# Reshaping an antibody Fv against a Bacillaceae flavoprotein

Our target was a flavoprotein from Bacillaceae: MEQEFKSFLNHYLQVWRESSIEEMKELISKDYQAREIRGNQIDDFGYDESVKGWEQGFRYVKENEGIWDLKELAVIPLKEDEVMAVLSASIIIKGERIGTANLFFDTFKKDGEGSWKQARSYVETGISPERIGTLQLEQHI

We started from this Fv, its heavy chain (HC) and light chain (LC) each numbered sequentially: VH: QVQLQESGPGLVKPSQTLSLTCSFSGFSTNDFAIMVGWIRQPSGKGLEWLAYIYMIPGELYNPSLKSRLTISKDTSKNQVSLKITSVTAADTAVYFCARQGRFKLDYWGQGTLVTVSS VL: DIQMTQSTSSLSASVGDRVTITCRASQRILTFLAWYQQKPGKAVKLLIYYASKLGSGVPSRFSGSGSGTDYTLTISSLQQEDFATYFCQQDYDLPITFGQGTKLEIK

Computed backbone of the complex, before any changes:
């Protein structure tokens, strides 16, 4: 399970780095649910809203010759066939980091066919990239 | 709290350039998911989207008006500006700036009336 | 461009009434639809997004529904402060487009 999930997560991150919208759609559960925090605002959304957000972000990065700076901060087994990954994402354009980072607490689950899918997310936006770089998580798993 | 306020010239003569400024506060100027947009409403008519600008690099324009529009920003002053060249009576409207979050225009200014008249 | 149509331009109702305002898109928009309230001289207020999700601080008497091309805003018990013009807006594709508005007048 741990090695299988790590292989999946590497693929998920590669799909993200390549801004591959059609492949990303296949990695997200149709039952996906997310909560995103922006300042004092909380937004809850599902699969269709998530896909639209991925389309917009991927288009932006492609159109501006950007690079996704993605970090795997932690992998936390939750229960059978369910794993949380803690990830951060920011954008680099022409060698310069642009804007803030998003911090993701993403839950992945195996579906009935044995495929890993993104099932839930909690997202903190507006995080300083420097703060992400100094983040240290305990290694007792 | 998020606030936006428009300022504009009130009256502009035909063929001149209309310049508008949106002053905003209460949100980050480096969040890549946030845009500020300009929307206008001619008297007794519907709303028309003109342009978006990201708080990071990037602009989007309504294709029907793109050749006459320039949107820009000064993030050190928390300002977004819109210019419309070669105005006619058809550009008479109330002009709004608004914040675009995820798939919604969640905060708007009160609007500023611009009249194009000889 | 996606055209948004609100077939009713003006509507009169009394306090306490249930009011429904409709909006039709010229193509399917996958629930990427918002409703806004406009009062003269005031900032436009977001009411509903994603067709049915309530905006922050919006009273629960407001609700939205619909899918595909047909969408509705419902006010379950009309209040005096609900006198306003209501616009729908699609956020499915650029350019974003708005309905013409429905003016709600309270008797």
């Amino acid at each position: 399970m741990e090695q299988e999930f790590k292989s999946f997560l590497n693929h998920y991150l590669q799909v993200w780095r390549e801004s591959s919208i059609e492949e990303m759609k296949e990695l997200i559960s149709k039952d996906y649910q997310a909560r995103e925090i922006r300042g004092n605002q909380i937004d809850d959304f599902g699969y269709d809203e998530s896909v639209k957000g991925w389309e917009q972000g991927f288009r932006y990065v492609k159109e501006n010759e950007g690079i996704w700076d993605l970090k795997e901060l932690a992998v936390i087994p939750l229960k059978e066939d369910e794993v949380m990954a803690v990830l951060s994402a920011s954008i680099i354009i022409k060698g310069e980091r642009i804007g803030t980072a998003n911090l993701f607490f993403d839950t992945f689950k195996k579906d009935g066919e044995g495929s890993w899918k993104q099932a839930r997310s909690y997202v903190e936006t507006g995080i300083s990239p420097e703060r992400i770089g100094t983040l240290q998580l305990e290694q007792h798993i | 709290q998020v606030q936006l306020q428009e300022s504009g010239p009130g009256l502009v003569k035909p063929s001149q350039t209309l310049s508008l400024t949106c002053s905003f506060s209460g949100f980050s100027t480096n969040d890549f998911a946030i845009m500020v947009g300009w929307i206008r409403q001619p008297s007794g008519k519907g709303l028309e989207w003109l342009a978006y600008i990201y708080m990071i690099p990037g602009e989007l324009y309504n294709p029907s008006l793109k050749s006459r529009l320039t949107i820009s920003k000064d993030t050190s002053k928390n300002q977004v500006s819109l210019k419309i060249t070669s105005v006619t009576a058809a550009d008479t409207a109330v002009y709004f700036c608004a914040r675009q979050g995820r798939f919604k225009l969640d905060y708007w200014g009160q609007g500023t009336l611009v009249t194009v008249s000889s | 461009d996606i055209q948004m149509t609100q077939s009713t331009s003006s509507l009169s109702a009394s306090v306490g009434d249930r009011v429904t305002i409709t909006c039709r898109a010229s193509q399917r928009i996958l629930t990427f639809l918002a409703w806004y309230q406009q009062k003269p001289g005031k900032a436009v207020k977001l009411l509903i997004y994603y067709a049915s999700k309530l905006g922050s601080g919006v009273p629960s008497r407001f609700s939205g529904s619909g899918s595909g091309t047909d969408y509705t805003l419902t006010i379950s018990s009309l209040q005096q402060e609900d006198f306003a013009t209501y616009f729908c807006q699609q956020d499915y594709d650029l350019p974003i487009t708005f309905g013409q508005g429905t003016k709600l007048e309270i008797k």

All the structures and binding outcomes here were computational predictions, and none was measured.

## The HC loops around target Y60 and T100

Our first step paired two HC mutations, P to T at position 57 and Y to F at position 107, and it ranked far lower than the start. HC P57 had made a backbone hydrogen bond to target Y60, while HC Y107 had only grazed target Q41. The variant could not be placed reliably on the target, so we had no new contacts to explain the drop.

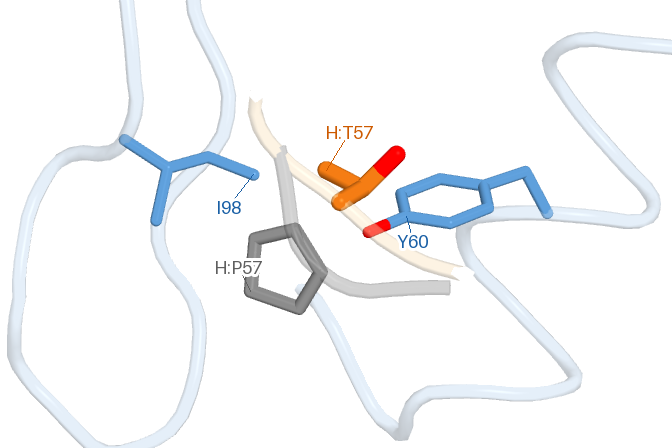
HC P to T at position 57 near target Y60 and I98, with the old side chain gray, the new one orange and target residues blue. Each close-up shows one of several predicted models, with close polar atoms joined by dashes; the text counts only contacts that most of the models share.

Back on the starting design, N to T at HC position 30 ranked about the same. The asparagine had rested against target G99 and T100, bonding backbone to backbone with the latter. Threonine only brushed them, which suggested that this close contact was dispensable.

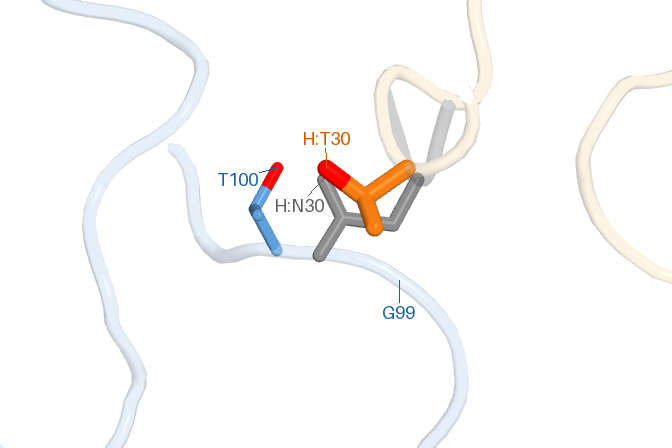
HC N to T at position 30, beside target G99 and T100.

Next came F to W at HC position 32 with P to V at HC position 57. The pair ranked far higher and became the best design so far. HC F32 had lain against target I91 and N102; the larger tryptophan covered target G57, Y60 and I91, plausibly burying more nonpolar surface. Valine preserved the backbone hydrogen bond to target Y60. Across the interface, LC T31 gained a hydrogen bond to target E49, and LC Y92 settled against target K52. Since the mutations arrived together, neither could take the credit alone.

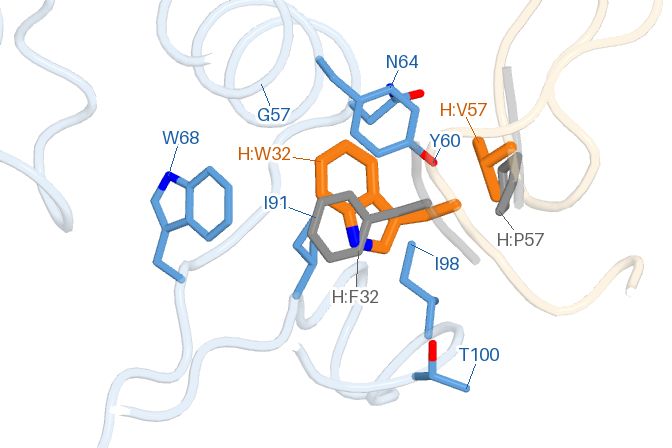
HC F to W at position 32 and P to V at position 57, among target residues including G57, Y60 and I91.

With both carried forward, W to N at HC position 32 left the ranking roughly level. Asparagine traded the tryptophan's contacts for target G99 and T100, hydrogen bonding to the latter's backbone, while HC V57 reached target I93 and I98. The HC N30 backbone bond and the HC K104 salt bridge to target D43 were lost. Gains and losses apparently balanced, and tryptophan stayed.

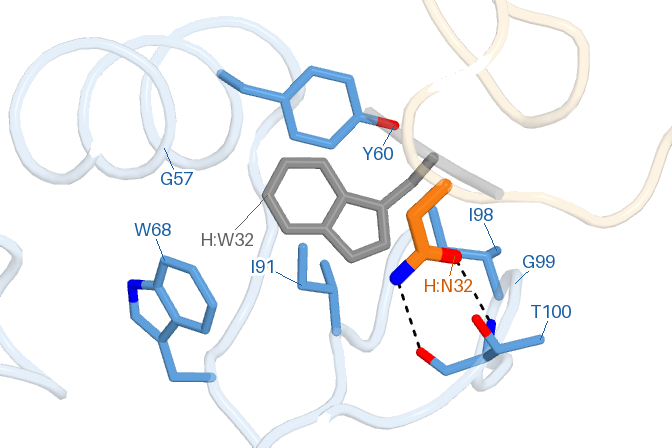
HC W to N at position 32, with target residues including Y60, I91, G99 and T100.

## The acidic patch at target D43, D48 and E49

On the other chain, L to Y at LC position 30 ranked lower than the best design so far. Both side chains merely skimmed target D48, so the contacts did not explain the decline.

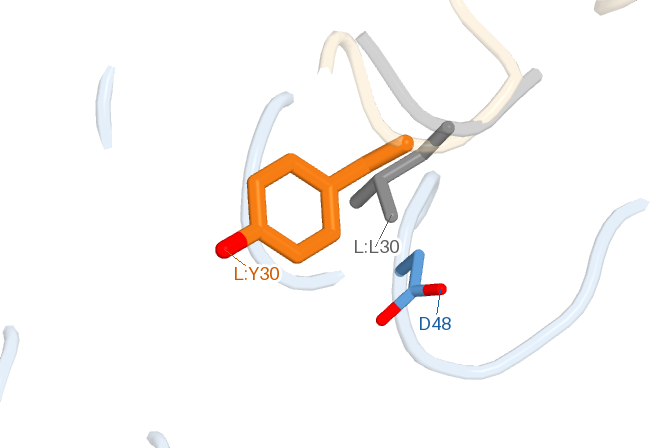
LC L to Y at position 30, next to target D48.

The following step combined that same mutation with Y to S at LC position 49, and ranked far lower. LC Y49, a framework residue, had hydrogen bonded to target D43; now neither mutated position held a lasting contact. LC T31 also lost its bond to target E49, and LC Y92 its packing against target K52. Since the drop exceeded that for LC Y30 alone, the small serine probably added a cost.

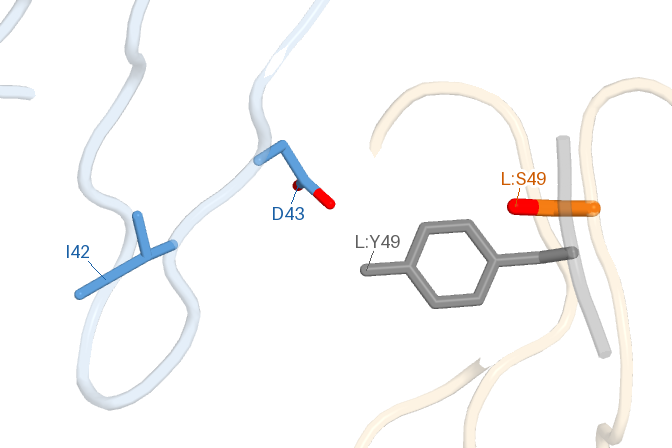
LC Y to S at position 49, near target I42 and D43.

What about T to V at LC position 31? The ranking hardly moved. Valine, similar in shape but lacking the hydroxyl, replaced the hydrogen bond to target E49 with simple packing. That seemed to serve about as well, and threonine remained.

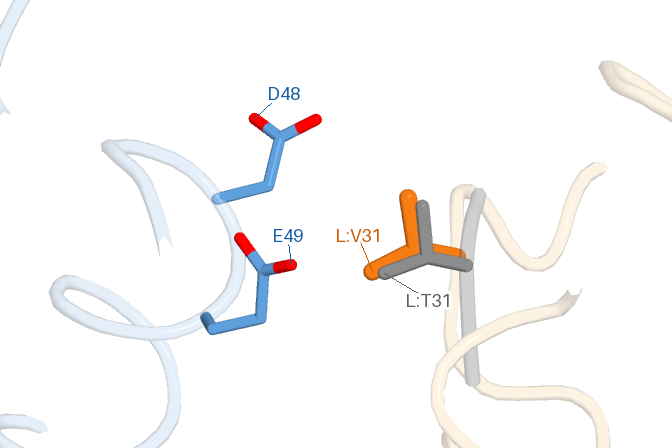
LC T to V at position 31, alongside target D48 and E49.

Then Y to R at HC position 54 came with L to W at LC position 30, and the design ranked far lower. The tyrosine had leaned on target Y60, and the leucine had lightly touched target D48. Replacing an aromatic contact with a charge may have hurt, but no dependable binding arrangement emerged, and the two effects could not be separated.

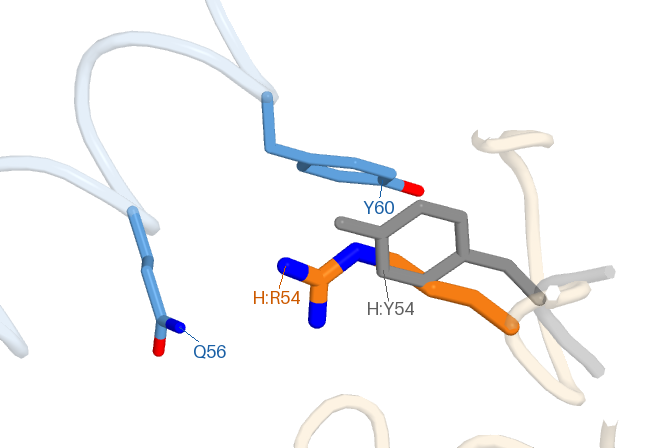
HC Y to R at position 54, near target Q56 and Y60.

A single mutation followed, K to R at HC position 104. It ranked far higher and became the best design so far. Lysine and arginine both formed a salt bridge with target D43. Arginine's flat guanidinium group can meet both oxygens of a carboxylate, so better geometry was a plausible explanation. Elsewhere, HC N30 gained a backbone hydrogen bond to target T100, while LC Y49 gave up its bond to target D43.

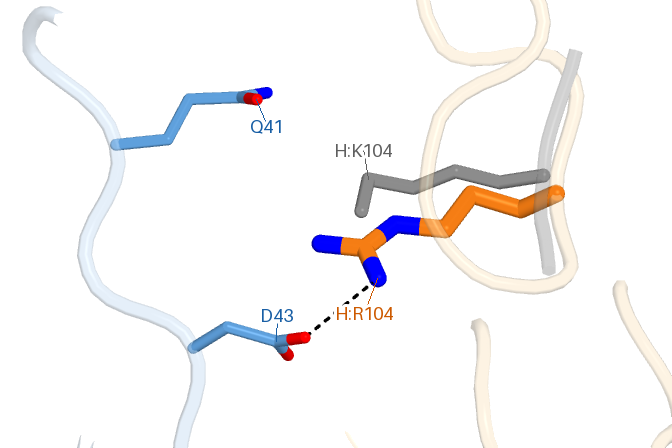
HC K to R at position 104, with target Q41 and D43.

## The target helix from K52 to Y60

With arginine in place, the next step made two HC mutations, V to W at position 57 and Y to L at position 107. This ranked lower. HC W57 exchanged the backbone hydrogen bond for packing against target Y60, I91, I93 and I98, while HC W32 lost target Y60, perhaps through crowding. Leucine dropped the tyrosine's faint contact with target Q41, and HC R99 lost its hydrogen bond there too. The added hydrophobic contacts apparently did not cover the pair's costs.

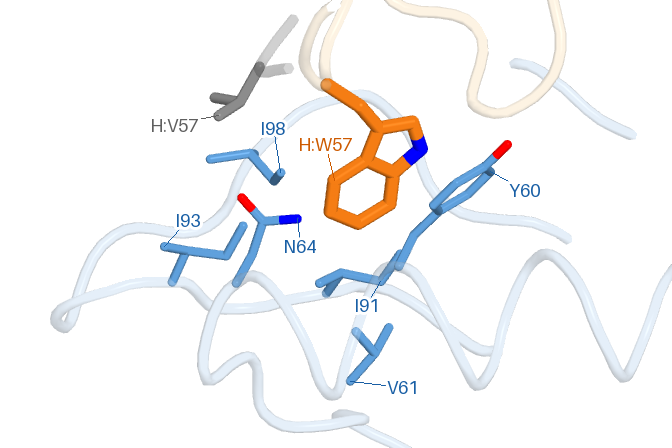
HC V to W at position 57, among target residues including Y60, I91, I93 and I98.

On its own, F to W at HC position 103 ranked far lower. Phenylalanine had lain along target K52, G53 and Q56; tryptophan kept the outer two but lost the glycine. Glycine leaves a shallow hollow on a helix, and the smaller ring probably fitted it better. Other contacts went too, including HC R102 against target F45 and a hydrogen bond from LC Y50 to target D43.

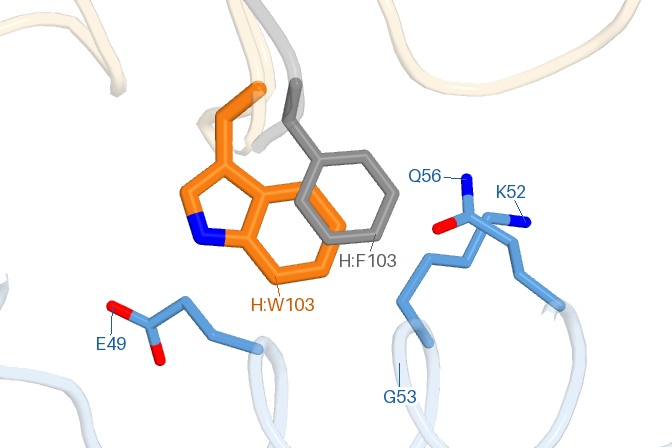
HC F to W at position 103, beside target E49, K52, G53 and Q56.

Then came Y to L at HC position 54 with F to H at HC position 103, which also ranked far lower. Both original rings had rested on the helix, HC Y54 at target Y60 and HC F103 around target G53. Leucine lacks a flat face and histidine is more polar, so either might have fitted poorly, but there was no trustworthy model of the complex to check.

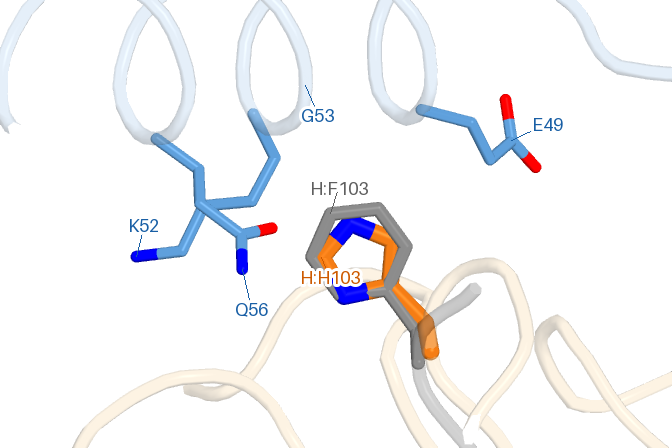
HC F to H at position 103, with target E49, K52, G53 and Q56.

## The target loop at I98 and the strands at R38 and D43

Changing I to L at HC position 56 gave much the same rank as the best design so far. Leucine kept the contact with target I98 and added target G99, while HC V57 reached target I93. This loop seemed to accept either hydrophobic shape, and isoleucine stayed.

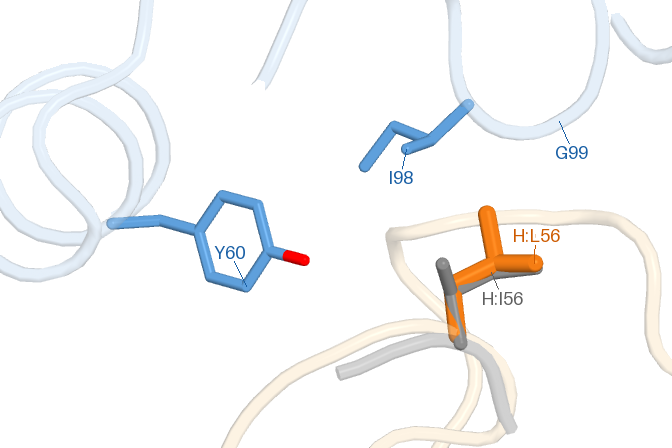
HC I to L at position 56, near target Y60, I98 and G99.

The next step, G to V at HC position 101, ranked higher and was carried forward. Glycine had made no stable contact, whereas valine pressed against target R38. Arginine has a nonpolar stem beneath its charge, and a small hydrophobic neighbour may have helped cover it. Valine may also have stiffened the HC loop.

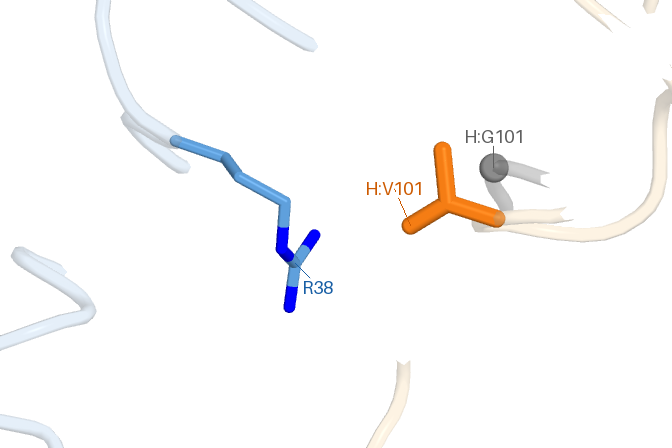
HC G to V at position 101, next to target R38.

On that background, A to V at HC position 33 ranked about level. Alanine's glancing contact with target R38 became fuller packing, while HC R102 gained a hydrogen bond to target Q56 and lost target F45. These shifts brought no clear net benefit, so alanine remained.

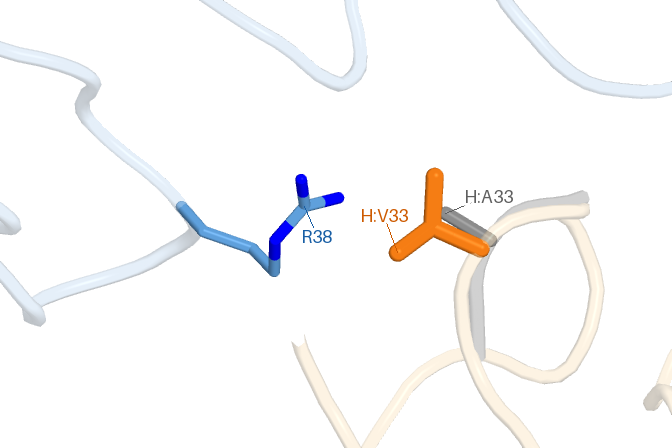
HC A to V at position 33, beside target R38.

Another step joined Y to F at HC position 54 with R to Y at HC position 104. It ranked far lower. Phenylalanine still lay against target Y60, but HC Y104 lost the salt bridge to target D43 and found no lasting partner. HC R99 also lost its bond to target Q41. The missing charge was the likelier cause, although neither mutation was tested alone.

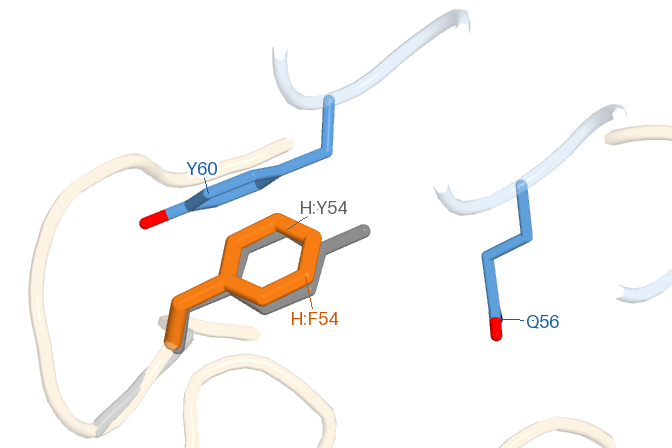
HC Y to F at position 54, with target Q56 and Y60.

## What this target wanted from a binder

The best design overall ranked far higher than the start, with a confidently predicted interface. It carried four HC mutations: F to W at position 32, P to V at position 57, G to V at position 101 and K to R at position 104.

Its sequence was: VH: QVQLQESGPGLVKPSQTLSLTCSFSGFSTNDWAIMVGWIRQPSGKGLEWLAYIYMIVGELYNPSLKSRLTISKDTSKNQVSLKITSVTAADTAVYFCARQVRFRLDYWGQGTLVTVSS VL: DIQMTQSTSSLSASVGDRVTITCRASQRILTFLAWYQQKPGKAVKLLIYYASKLGSGVPSRFSGSGSGTDYTLTISSLQQEDFATYFCQQDYDLPITFGQGTKLEIK

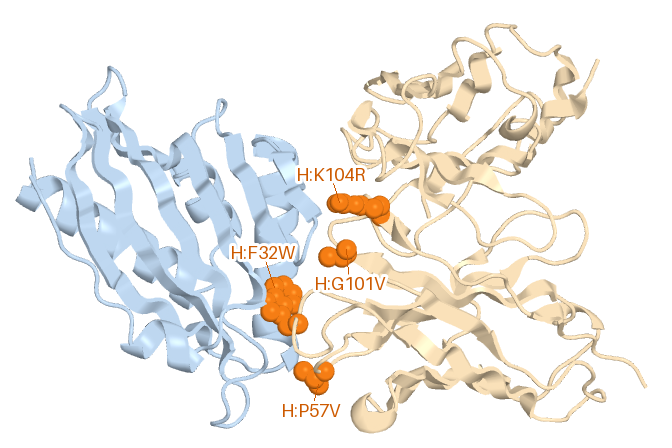
The whole final complex, with the target pale blue, the binder pale orange and side chains that differ from the start as orange spheres.

So what did the predictions favor? The clearest preferences lay in the third HC loop: arginine at 104 against target D43, phenylalanine at 103 over target G53, and valine at 101 against target R38. Around target Y60, they favored HC W32 together with HC V57, although asparagine at HC 32 did comparably. HC 56 accepted isoleucine or leucine, and LC 31 threonine or valine.

The modelled interface also rested on contacts whose residues were never varied: salt bridges from HC D31 to target R38 and HC R102 to target E36, a hydrogen bond from HC R99 to target Q41, and aromatic LC F32, Y50 and Y92 around target E49 and K52.

The predictions argued against extra bulk in the form of tryptophan at HC 103 or tyrosine at LC 30. On the less certain evidence of paired mutations, they also favored keeping the tyrosines at HC 54, HC 107 and LC 49, and the positive charge at HC 104.